# Fitting a nanobody to a charged, helical surface

A protein surface made of short helices, rich in lysine, threonine and glycine, is an awkward thing to grip. Its charged groups are comfortable in water, and its small residues offer little nonpolar area to bury. A binder has to fit closely against that shallow relief while making up for the water it strips from polar atoms.

That is the problem posed by this target, a Replication protein A C-terminal domain-containing protein from a Deltaproteobacteria bacterium. The sequence used here may be just one domain of it.

Target sequence: MKPAEKPARKRVISRKTAGSTGSETVLGIIKKHKKGIDVSQLKAKTGFNDKKIRNIVHRASKQGKIKRIGRGLYVMA

The binder is a 113-residue nanobody, with three variable loops (CDR1, CDR2 and CDR3) carried on a framework.

Starting sequence: DVQLVESGGGLVQPGGSLRLSCAASESIARFNLMAWYRQGPGEQRELVAVIILSGSADYADSVKGRFTISRDNAKNMVYLLMSNLRPEDTAVYYCNRLLEEPWGQGTQVTVSS

Co-folded model of the target and the binder:
Amino acid sequence: MKPAEKPARKRVISRKTAGSTGSETVLGIIKKHKKGIDVSQLKAKTGFNDKKIRNIVHRASKQGKIKRIGRGLYVMA
Amino acid sequence: DVQLVESGGGLVQPGGSLRLSCAASESIARFNLMAWYRQGPGEQRELVAVIILSGSADYADSVKGRFTISRDNAKNMVYLLMSNLRPEDTAVYYCNRLLEEPWGQGTQVTVSS
């Protein structure tokens, strides 16, 4: 008899949602600014605080979704 | 081209509540980001709340804890529940996909002290 494992009946099909909505908002705004956009402008356009914007752009850069093109400007990768 | 029609605005006392509705002409399940914006007299239009397909939401700091955005993909509706309203919340409120033209007519919310 094989070992009985507790069935994972609560198979959660949903993804973790921590911070994903803010990231999608910032990325959507960056996408619309082909010449680049900086943290100050992102803060002004979202109403998010400085730390939140910086965390989002850092994570998105590490994931290769955006890149910095100098003078603190970000564009889509 | 999707049409978005805002409704539910009105005159409310400070501390009051309103629920705004946004009816879409097409399935909103096609769009990840749906948002509410507002524009006060002589001001620039500003983001208020955003929601993605998963139901996860985010808010401008000025409304966090007081406003709740939701979406009903089956009914093609987006909602904004506004609680504990303040005079500075007075504005025309717009539903949009994230800065996409054209904008709807909006719905006026007036919080009278």
């Amino acid at each position: 008899m094989k070992p009985a494992e507790k069935p994972a009946r609560k198979r959660v099909i949903s993804r973790k949602t921590a911070g994903s909505t803010g990231s999608e908002t910032v990325l959507g705004i960056i996408k619309k600014h082909k010449k680049g956009i900086d943290v100050s402008q992102l803060k002004a356009k979202t109403g998010f605080n400085d730390k939140k914007i910086r965390n989002i752009v850092h994570r998105a850069s590490k994931q290769g979704k955006i890149k910095r093109i100098g003078r603190g400007l970000y564009v889509m990768a | 081209d999707v049409q978005l029609v805002e409704s539910g605005g009105g005159l409310v006392q400070p501390g009051g509540s309103l629920r705004l509705s946004c009816a879409a002409s097409e399935s909103i399940a096609r769009f990840n980001l749906m948002a509410w914006y507002r524009q006060g007299p002589g001001e620039q239009r500003e983001l208020v709340a955003v929601i993605i397909l998963s139901g996860s939401a985010d808010y401008a700091d000025s409304v966090k804890g007081r406003f709740t955005i939701s979406r009903d993909n089956a009914k093609n509706m987006v909602y904004l529940l506004m609680s504990n309203l303040r005079p500075e919340d007075t504005a025309v409120y717009y539903c949009n996909r994230l800065l996409e033209e054209p904008w709807g007519q909006g719905t006026q919310v007036t919080v009278s002290s």

Nothing here has been tested at the bench: the structures and all effects on binding are a model's predictions. A script chooses the changes, and each candidate is built on and compared with the best design so far, called the incumbent. Residues are numbered sequentially along each chain, without an antibody numbering scheme.

## S56F/A57L

The first candidate makes the changes S56F/A57L in CDR2, and predicted affinity decreases. Two small neighbors become large and hydrophobic, which can pay off if there is a matching surface to bury them against. However, the model cannot reliably place either the starting design or this candidate on the target, so no contact explains the result.

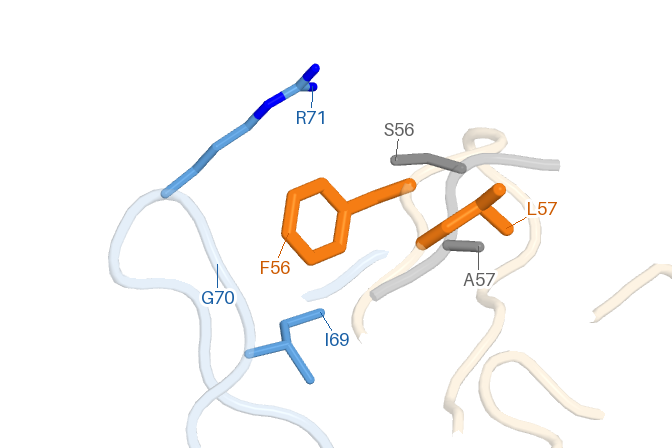
S56F/A57L near target I69, G70 and R71, with the old binder overlaid on the new pose, old side chains in gray, new ones in orange and target residues in blue. The close-ups each come from a single predicted structure, whose polar contacts are dashed; the discussion ignores those that don't recur across predictions.

## L33F/L98Y

L33F/L98Y is inferior to the starting design by the score. One leucine in CDR1 and another in CDR3 give way to flatter, bulkier aromatic rings. The binding geometry remains uncertain, and the effects of the two changes cannot be separated.

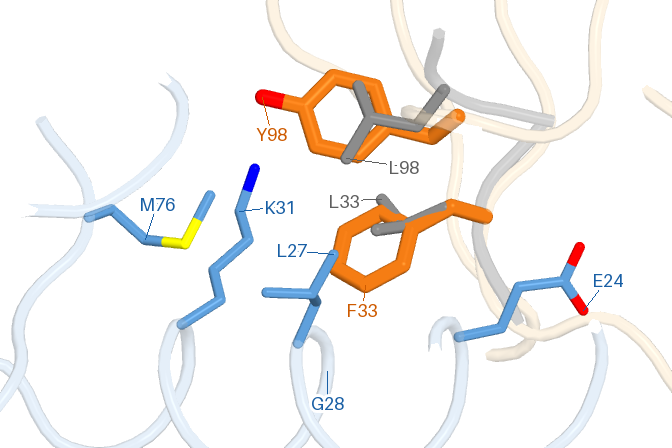
L33F/L98Y near target E24, L27, G28 and K31, with the old binder overlaid on the new pose.

## L33Y/I52L

With L33Y/I52L, predicted affinity decreases. Tyrosine brings a ring and a hydroxyl to CDR1, while the CDR2 change keeps the side chain's size and moves its branch point away from the backbone. There is no dependable placement in which to judge either.

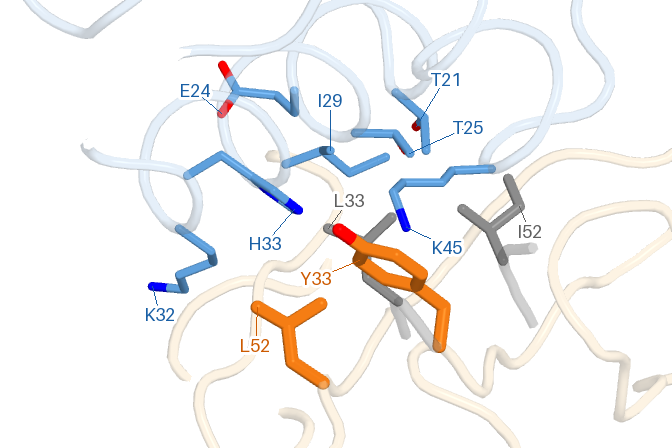
L33Y/I52L with target residues including T21, E24, T25 and I29.

## L33W/D58E

The L33W/D58E candidate is inferior by the score. It puts the largest aromatic side chain in CDR1 and lengthens a CDR2 acid by one methylene group, preserving its charge. The complex is too uncertain to show whether bulk or reach is at fault.

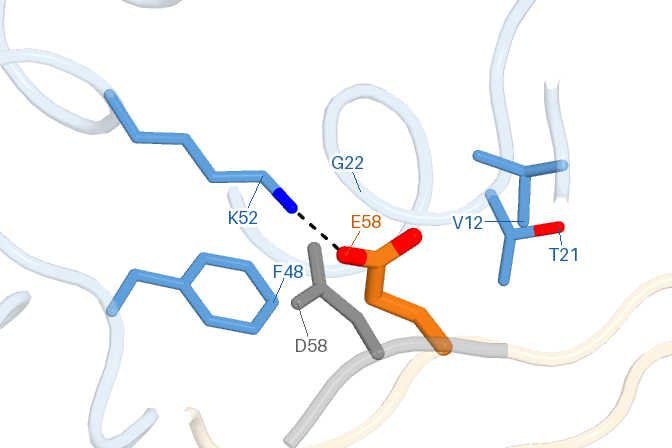
D58E with target T21, G22, F48 and K52.

## V50Q/D58F

V50Q/D58F decreases predicted affinity. These CDR2 changes run in opposite chemical directions: a compact hydrophobic residue becomes a polar amide, and an acid becomes a nonpolar ring. Redistributing polarity this way leaves the nanobody without a well-defined position on the target.

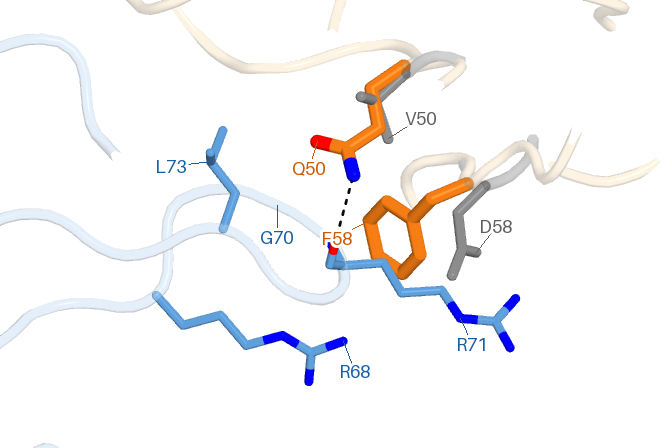
V50Q/D58F near target R68, G70, R71 and L73, with the old binder superimposed on the new pose.

## L33E/S54P

Next comes L33E/S54P, which is inferior by the score. Glutamate adds negative charge to CDR1, and proline restricts the CDR2 backbone. An acid might seem a natural partner for a lysine-rich target, but this pair produces no convincing arrangement of the two proteins.

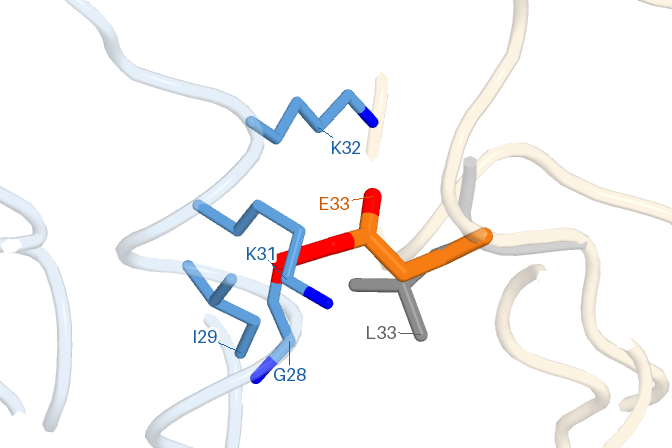
L33E near target G28, I29, K31 and K32, with the old binder superimposed on the new pose.

## N32R/D58L

For N32R/D58L, predicted affinity decreases. Adding arginine to CDR1 and removing aspartate from CDR2 both make the binder more positive. That could be unfavorable against such a basic target, although without trustworthy contacts this is only an inference from charge.

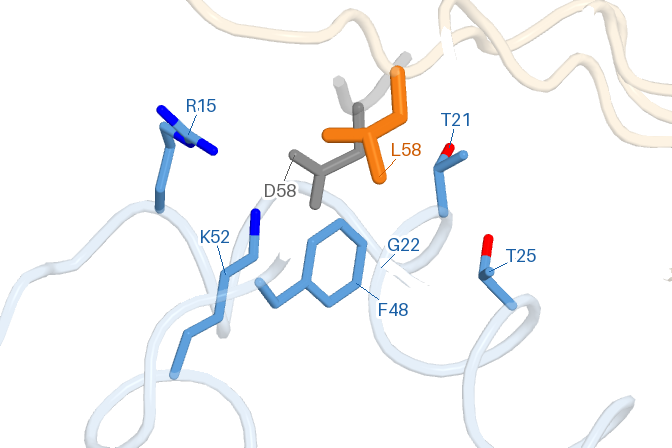
D58L with target residues including T21, G22, F48 and K52.

## L33Y/S56T

L33Y/S56T is inferior to the incumbent by the score. The CDR1 tyrosine now comes with a modest CDR2 change that keeps a hydroxyl and adds a methyl branch. The model again leaves the binding mode unresolved.

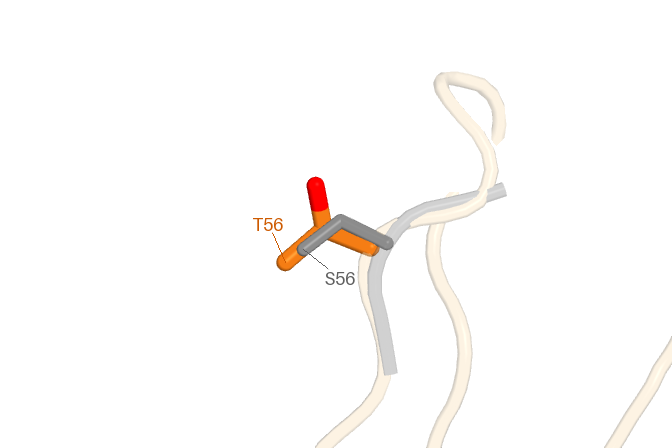
S56T with the old binder overlaid on the new pose and no target residue near enough to draw.

## L33Y/D58W

Predicted affinity decreases with L33Y/D58W. Tyrosine and tryptophan are common in antibody interfaces because they combine broad surfaces with hydrogen-bonding groups. Placing them in CDR1 and CDR2, at the cost of an acid, does not yield an interface firm enough to interpret.

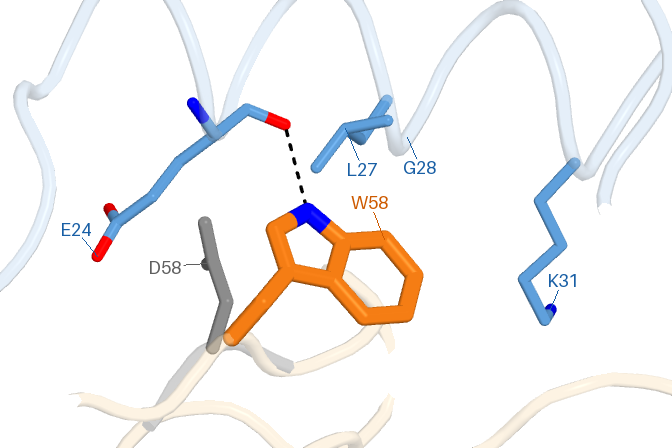
D58W near target E24, L27, G28 and K31, with the old binder overlaid on the new pose.

## I52F/L99N

By the score, I52F/L99N is inferior. A branched CDR2 side chain grows into a ring, and a CDR3 leucine becomes a neutral amide of similar size. Where either would meet the target is unclear.

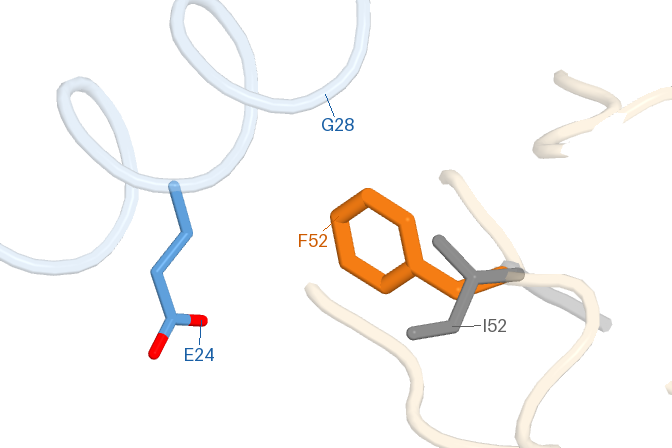
I52F near target E24 and G28, with the old binder aligned to the new pose.

## N32S/S56W

N32S/S56W decreases predicted affinity. It shortens a polar side chain in CDR1 and replaces a CDR2 serine with a bulky indole. No reliable contacts are available to account for the loss, and the starting design remains the incumbent.

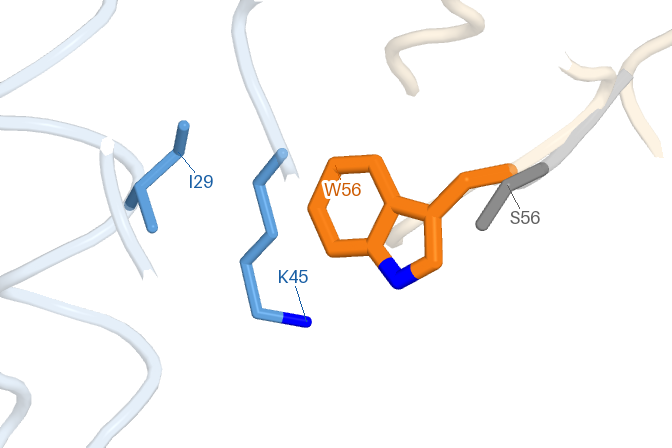
S56W near target I29 and K45, with the old binder aligned to the new pose.

## S56G/L99E

With S56G/L99E, predicted affinity increases greatly, and the candidate becomes the incumbent. The model now places the nanobody with confidence. In CDR2, G56 makes a backbone hydrogen bond to target T21. In CDR3, E99 lies against target K32 and forms a salt bridge with target K45.

Both changes have a plausible role. Glycine allows backbone shapes that other residues disfavor, and it may let CDR2 approach the helix more closely. Glutamate puts a negative charge beside the target's lysines, where leucine offers only hydrocarbon. Because they arrive together, neither can take the credit alone, and both are carried forward.

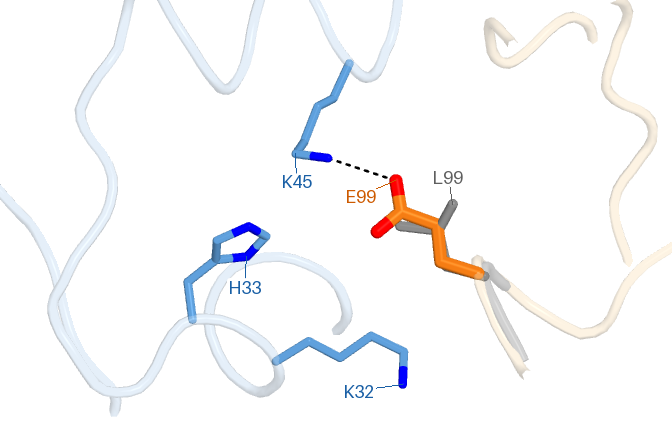
L99E with target K32, H33 and K45.

## N32K/A57T

N32K/A57T leaves predicted affinity about the same, so the incumbent stays. In CDR1, lysine only grazes target E24, just as asparagine does. The opposite charges do not form a salt bridge.

In CDR2, the faint contact between A57 and target T21 becomes a backbone hydrogen bond from T57, but binder G56 loses its own bond to that threonine. Binder L33 shifts from target E24 to T25, and binder D58 stops packing against target G22. The contacts seem to be reshuffled with little net benefit.

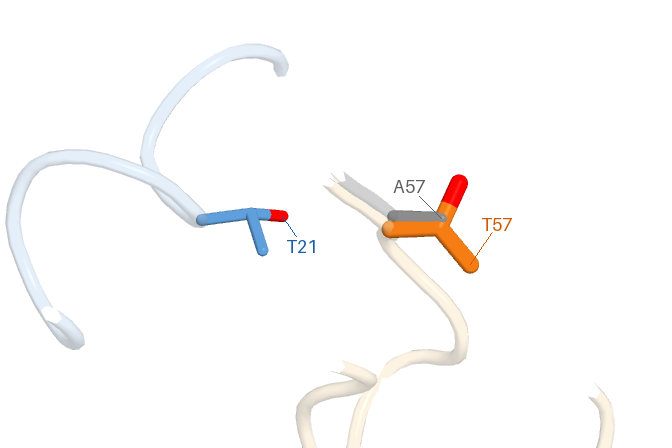
A57T beside target T21.

## L33F/A57T

L33F/A57T is superior by the score and takes over as the incumbent. Where binder L33 rests against target E24 alone, F33 spreads across E24, T25 and G28. A glycine leaves an open patch on the side of a helix, which a flat ring may cover better than a leucine can. Nearby, binder N32 gains a hydrogen bond to target E24.

Binder position 57 only brushes target T21 before and after, and the hydrogen bond from binder G56 to T21 disappears, so that bond appears dispensable. The contacts point toward phenylalanine as the useful change, though it is not tested alone. Context evidently matters, since L33F is also part of the inferior pairing with L98Y on the starting design.

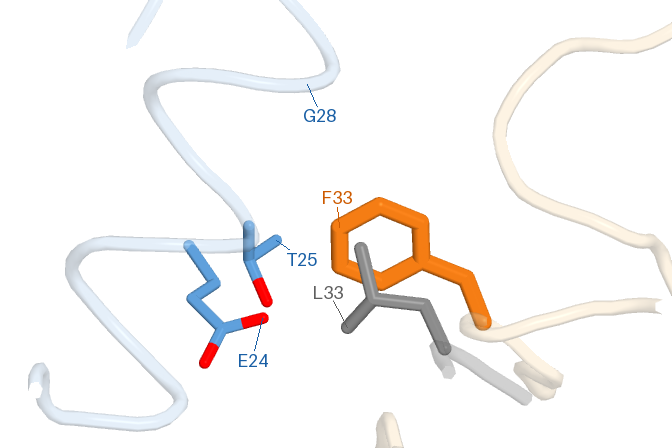
L33F with target E24, T25 and G28.

## G56Q/D58L

G56Q/D58L decreases predicted affinity sharply. In the incumbent, G56 makes only glancing contact with target T21, but D58 is closely engaged. It sits against target T21, G22 and F48, hydrogen-bonds to the backbone of G22, and forms a salt bridge with target K52. After these CDR2 changes, the model can no longer settle on a placement.

Leucine is roughly the shape of aspartate but cannot supply either polar interaction, which is a likely reason for the loss. Giving up glycine's flexibility at position 56 may also contribute. Neither change is kept.

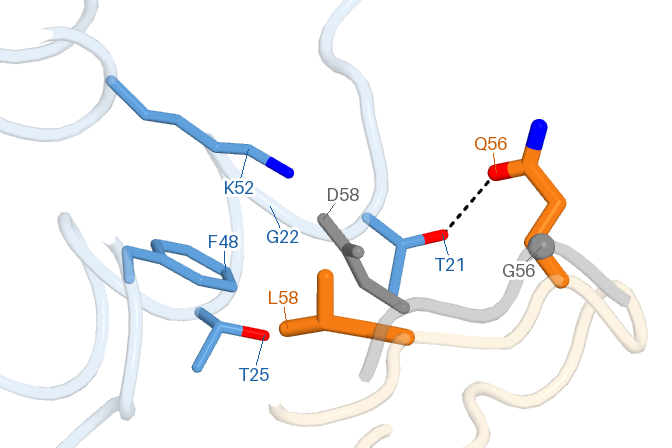
G56Q/D58L with target T21, G22, T25, F48 and K52.

## N32G/T57A

The N32G/T57A candidate is inferior by the score and is set aside. Removing the CDR1 amide removes its hydrogen bond to target E24, and glycine finds no lasting contact in its place. In CDR2, threonine and alanine both stay at the fringe of target T21. The lost hydrogen bond, perhaps along with a looser CDR1, is the more natural explanation, although the pair does not prove it.

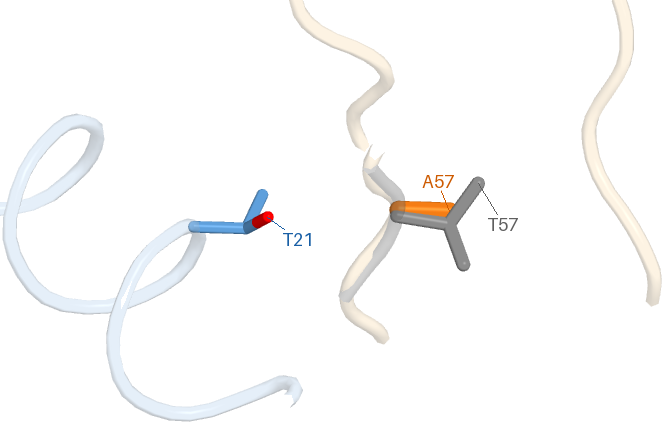
T57A beside target T21, with the old binder overlaid on the new pose.

## I52V/D58F

I52V/D58F is far inferior by the score, and the incumbent holds. Binder I52 presses against target T21, whereas the shorter valine only skims T21 and E24. The new F58 finds target T46 and F48, but it gives up aspartate's packing against T21 and G22, the hydrogen bond to the G22 backbone and the salt bridge with target K52.

The losses extend beyond the changed residues. Framework L47 loses its backbone hydrogen bond with target K45 and its contact with T46, while binder V50 comes away from target T25. A ring at position 58 may disturb how the whole face seats, with the smaller residue at 52 possibly adding to the problem.

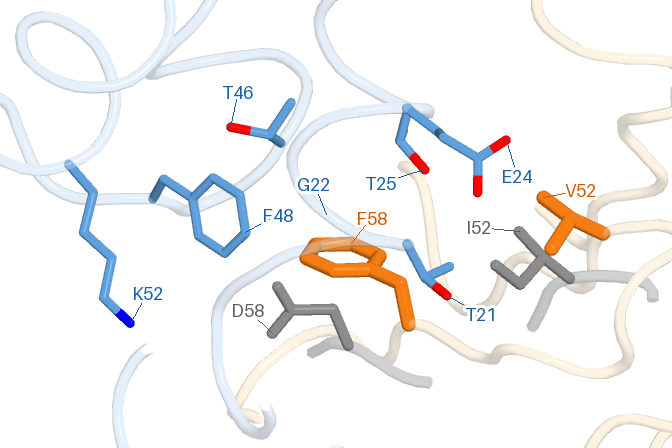
I52V/D58F with target residues including T21, G22, T46, F48 and K52.

## T57A/E99F

T57A/E99F increases predicted affinity, making this candidate the incumbent. Position 57 returns to its original alanine and remains marginal to target T21. In CDR3, E99 lies against target I29, K32 and K45, with a salt bridge to K45. F99 keeps the packing against I29 and K45 while losing the bridge and the K32 contact. Elsewhere, framework D61 gains packing against target N49.

An exposed salt bridge is often worth little, because both partners must shed water to form it. Isoleucine and the hydrocarbon stem of lysine, meanwhile, offer a reasonable bed for a ring. That may explain the gain, but hydrophobicity at 99 is evidently not enough by itself, since the starting design has leucine there.

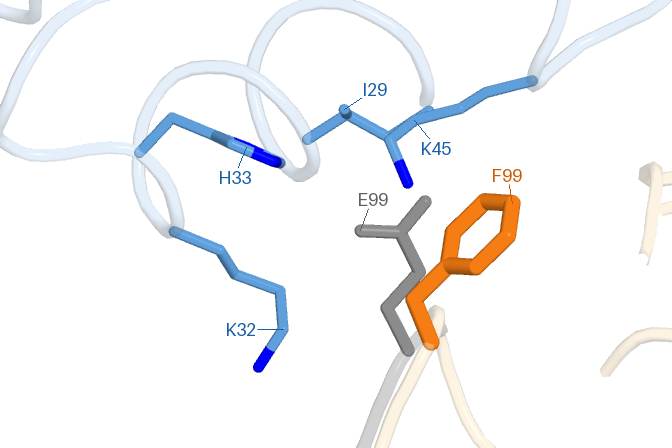
E99F with target I29, K32, H33 and K45.

## F33G/L98F

With F33G/L98F, predicted affinity decreases steeply, and the changes are discarded. In the incumbent, F33 in CDR1 covers target E24 and T25, while L98 in CDR3 fits against target G28 and I29. The candidate has no dependable binding geometry. Removing one ring probably leaves a gap along the helix, and adding another may crowd a spot that leucine already fills. Either or both could be responsible.

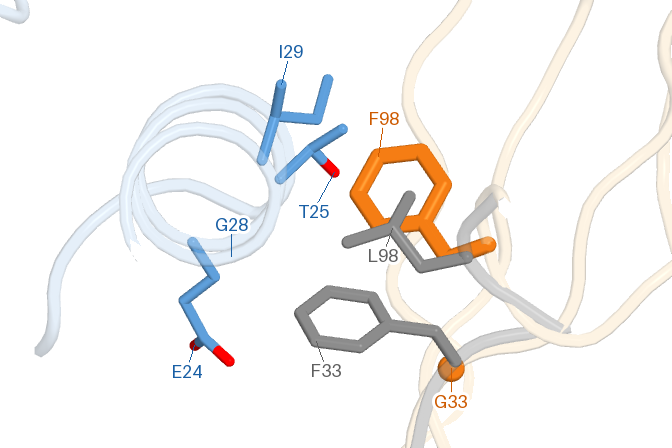
F33G/L98F near target E24, T25, G28 and I29, with the variant overlaid on the earlier design's pose.

## The resulting design: L33F/S56G/L99F

The best design overall is the incumbent produced by T57A/E99F, and it is far superior to the start by the score. Its net changes are L33F/S56G/L99F, one in each CDR.

Final sequence: DVQLVESGGGLVQPGGSLRLSCAASESIARFNFMAWYRQGPGEQRELVAVIILSGGADYADSVKGRFTISRDNAKNMVYLLMSNLRPEDTAVYYCNRLFEEPWGQGTQVTVSS

Its confidently predicted interface covers a helical stretch of the target from T21 to K32, along with a second region from A44 to K52 that includes the G47–N49 loop.

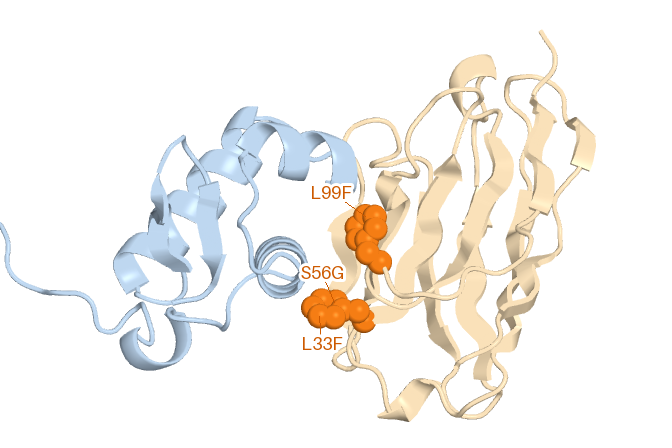
The whole final complex, with the target in pale blue, the binder in pale orange and the side chains that differ from the start as orange spheres.

## What this target wants from a binder

The predictions favor a short acid at binder position 58, where aspartate can meet both the backbone of target G22 and the charge of target K52. Every candidate that replaces it, whether with glutamate, leucine or an aromatic residue, is inferior by the score, though each also carries a second change. Around it, they favor binder V50 against target T25, binder I52 against target T21, and glycine at 56. Position 57 appears to accept either alanine or threonine.

Along the helices, the favored side chains are nonpolar and matched in size to their surroundings: phenylalanine at 33 over target E24 and T25, leucine at 98 against target G28 and I29, and phenylalanine at 99 against target I29 and K45. Glutamate is a workable alternative at 99. Polar contacts complete this patch, with binder N32 hydrogen-bonding to target E24 and binder E100 forming a salt bridge with target K32.

The modelled interface also uses the framework, which no candidate alters. Binder L47 and D61 make backbone-to-backbone hydrogen bonds with target K45 and G47, respectively. L47 also rests on target T46, binder A60 on target G47, and D61 both touches and hydrogen-bonds to target N49. Binder K64 sits near the like charge of target K52, a possible liability that remains untested.

The predictions argue against trading the aspartate at 58 for hydrophobic bulk, stripping positions 32 or 33 down to glycine, and enlarging 56 or 98, with the caution that all of this evidence comes from paired changes. They favor rings where the target offers a surface to lie on, and polar groups where its backbone and charges can be met precisely.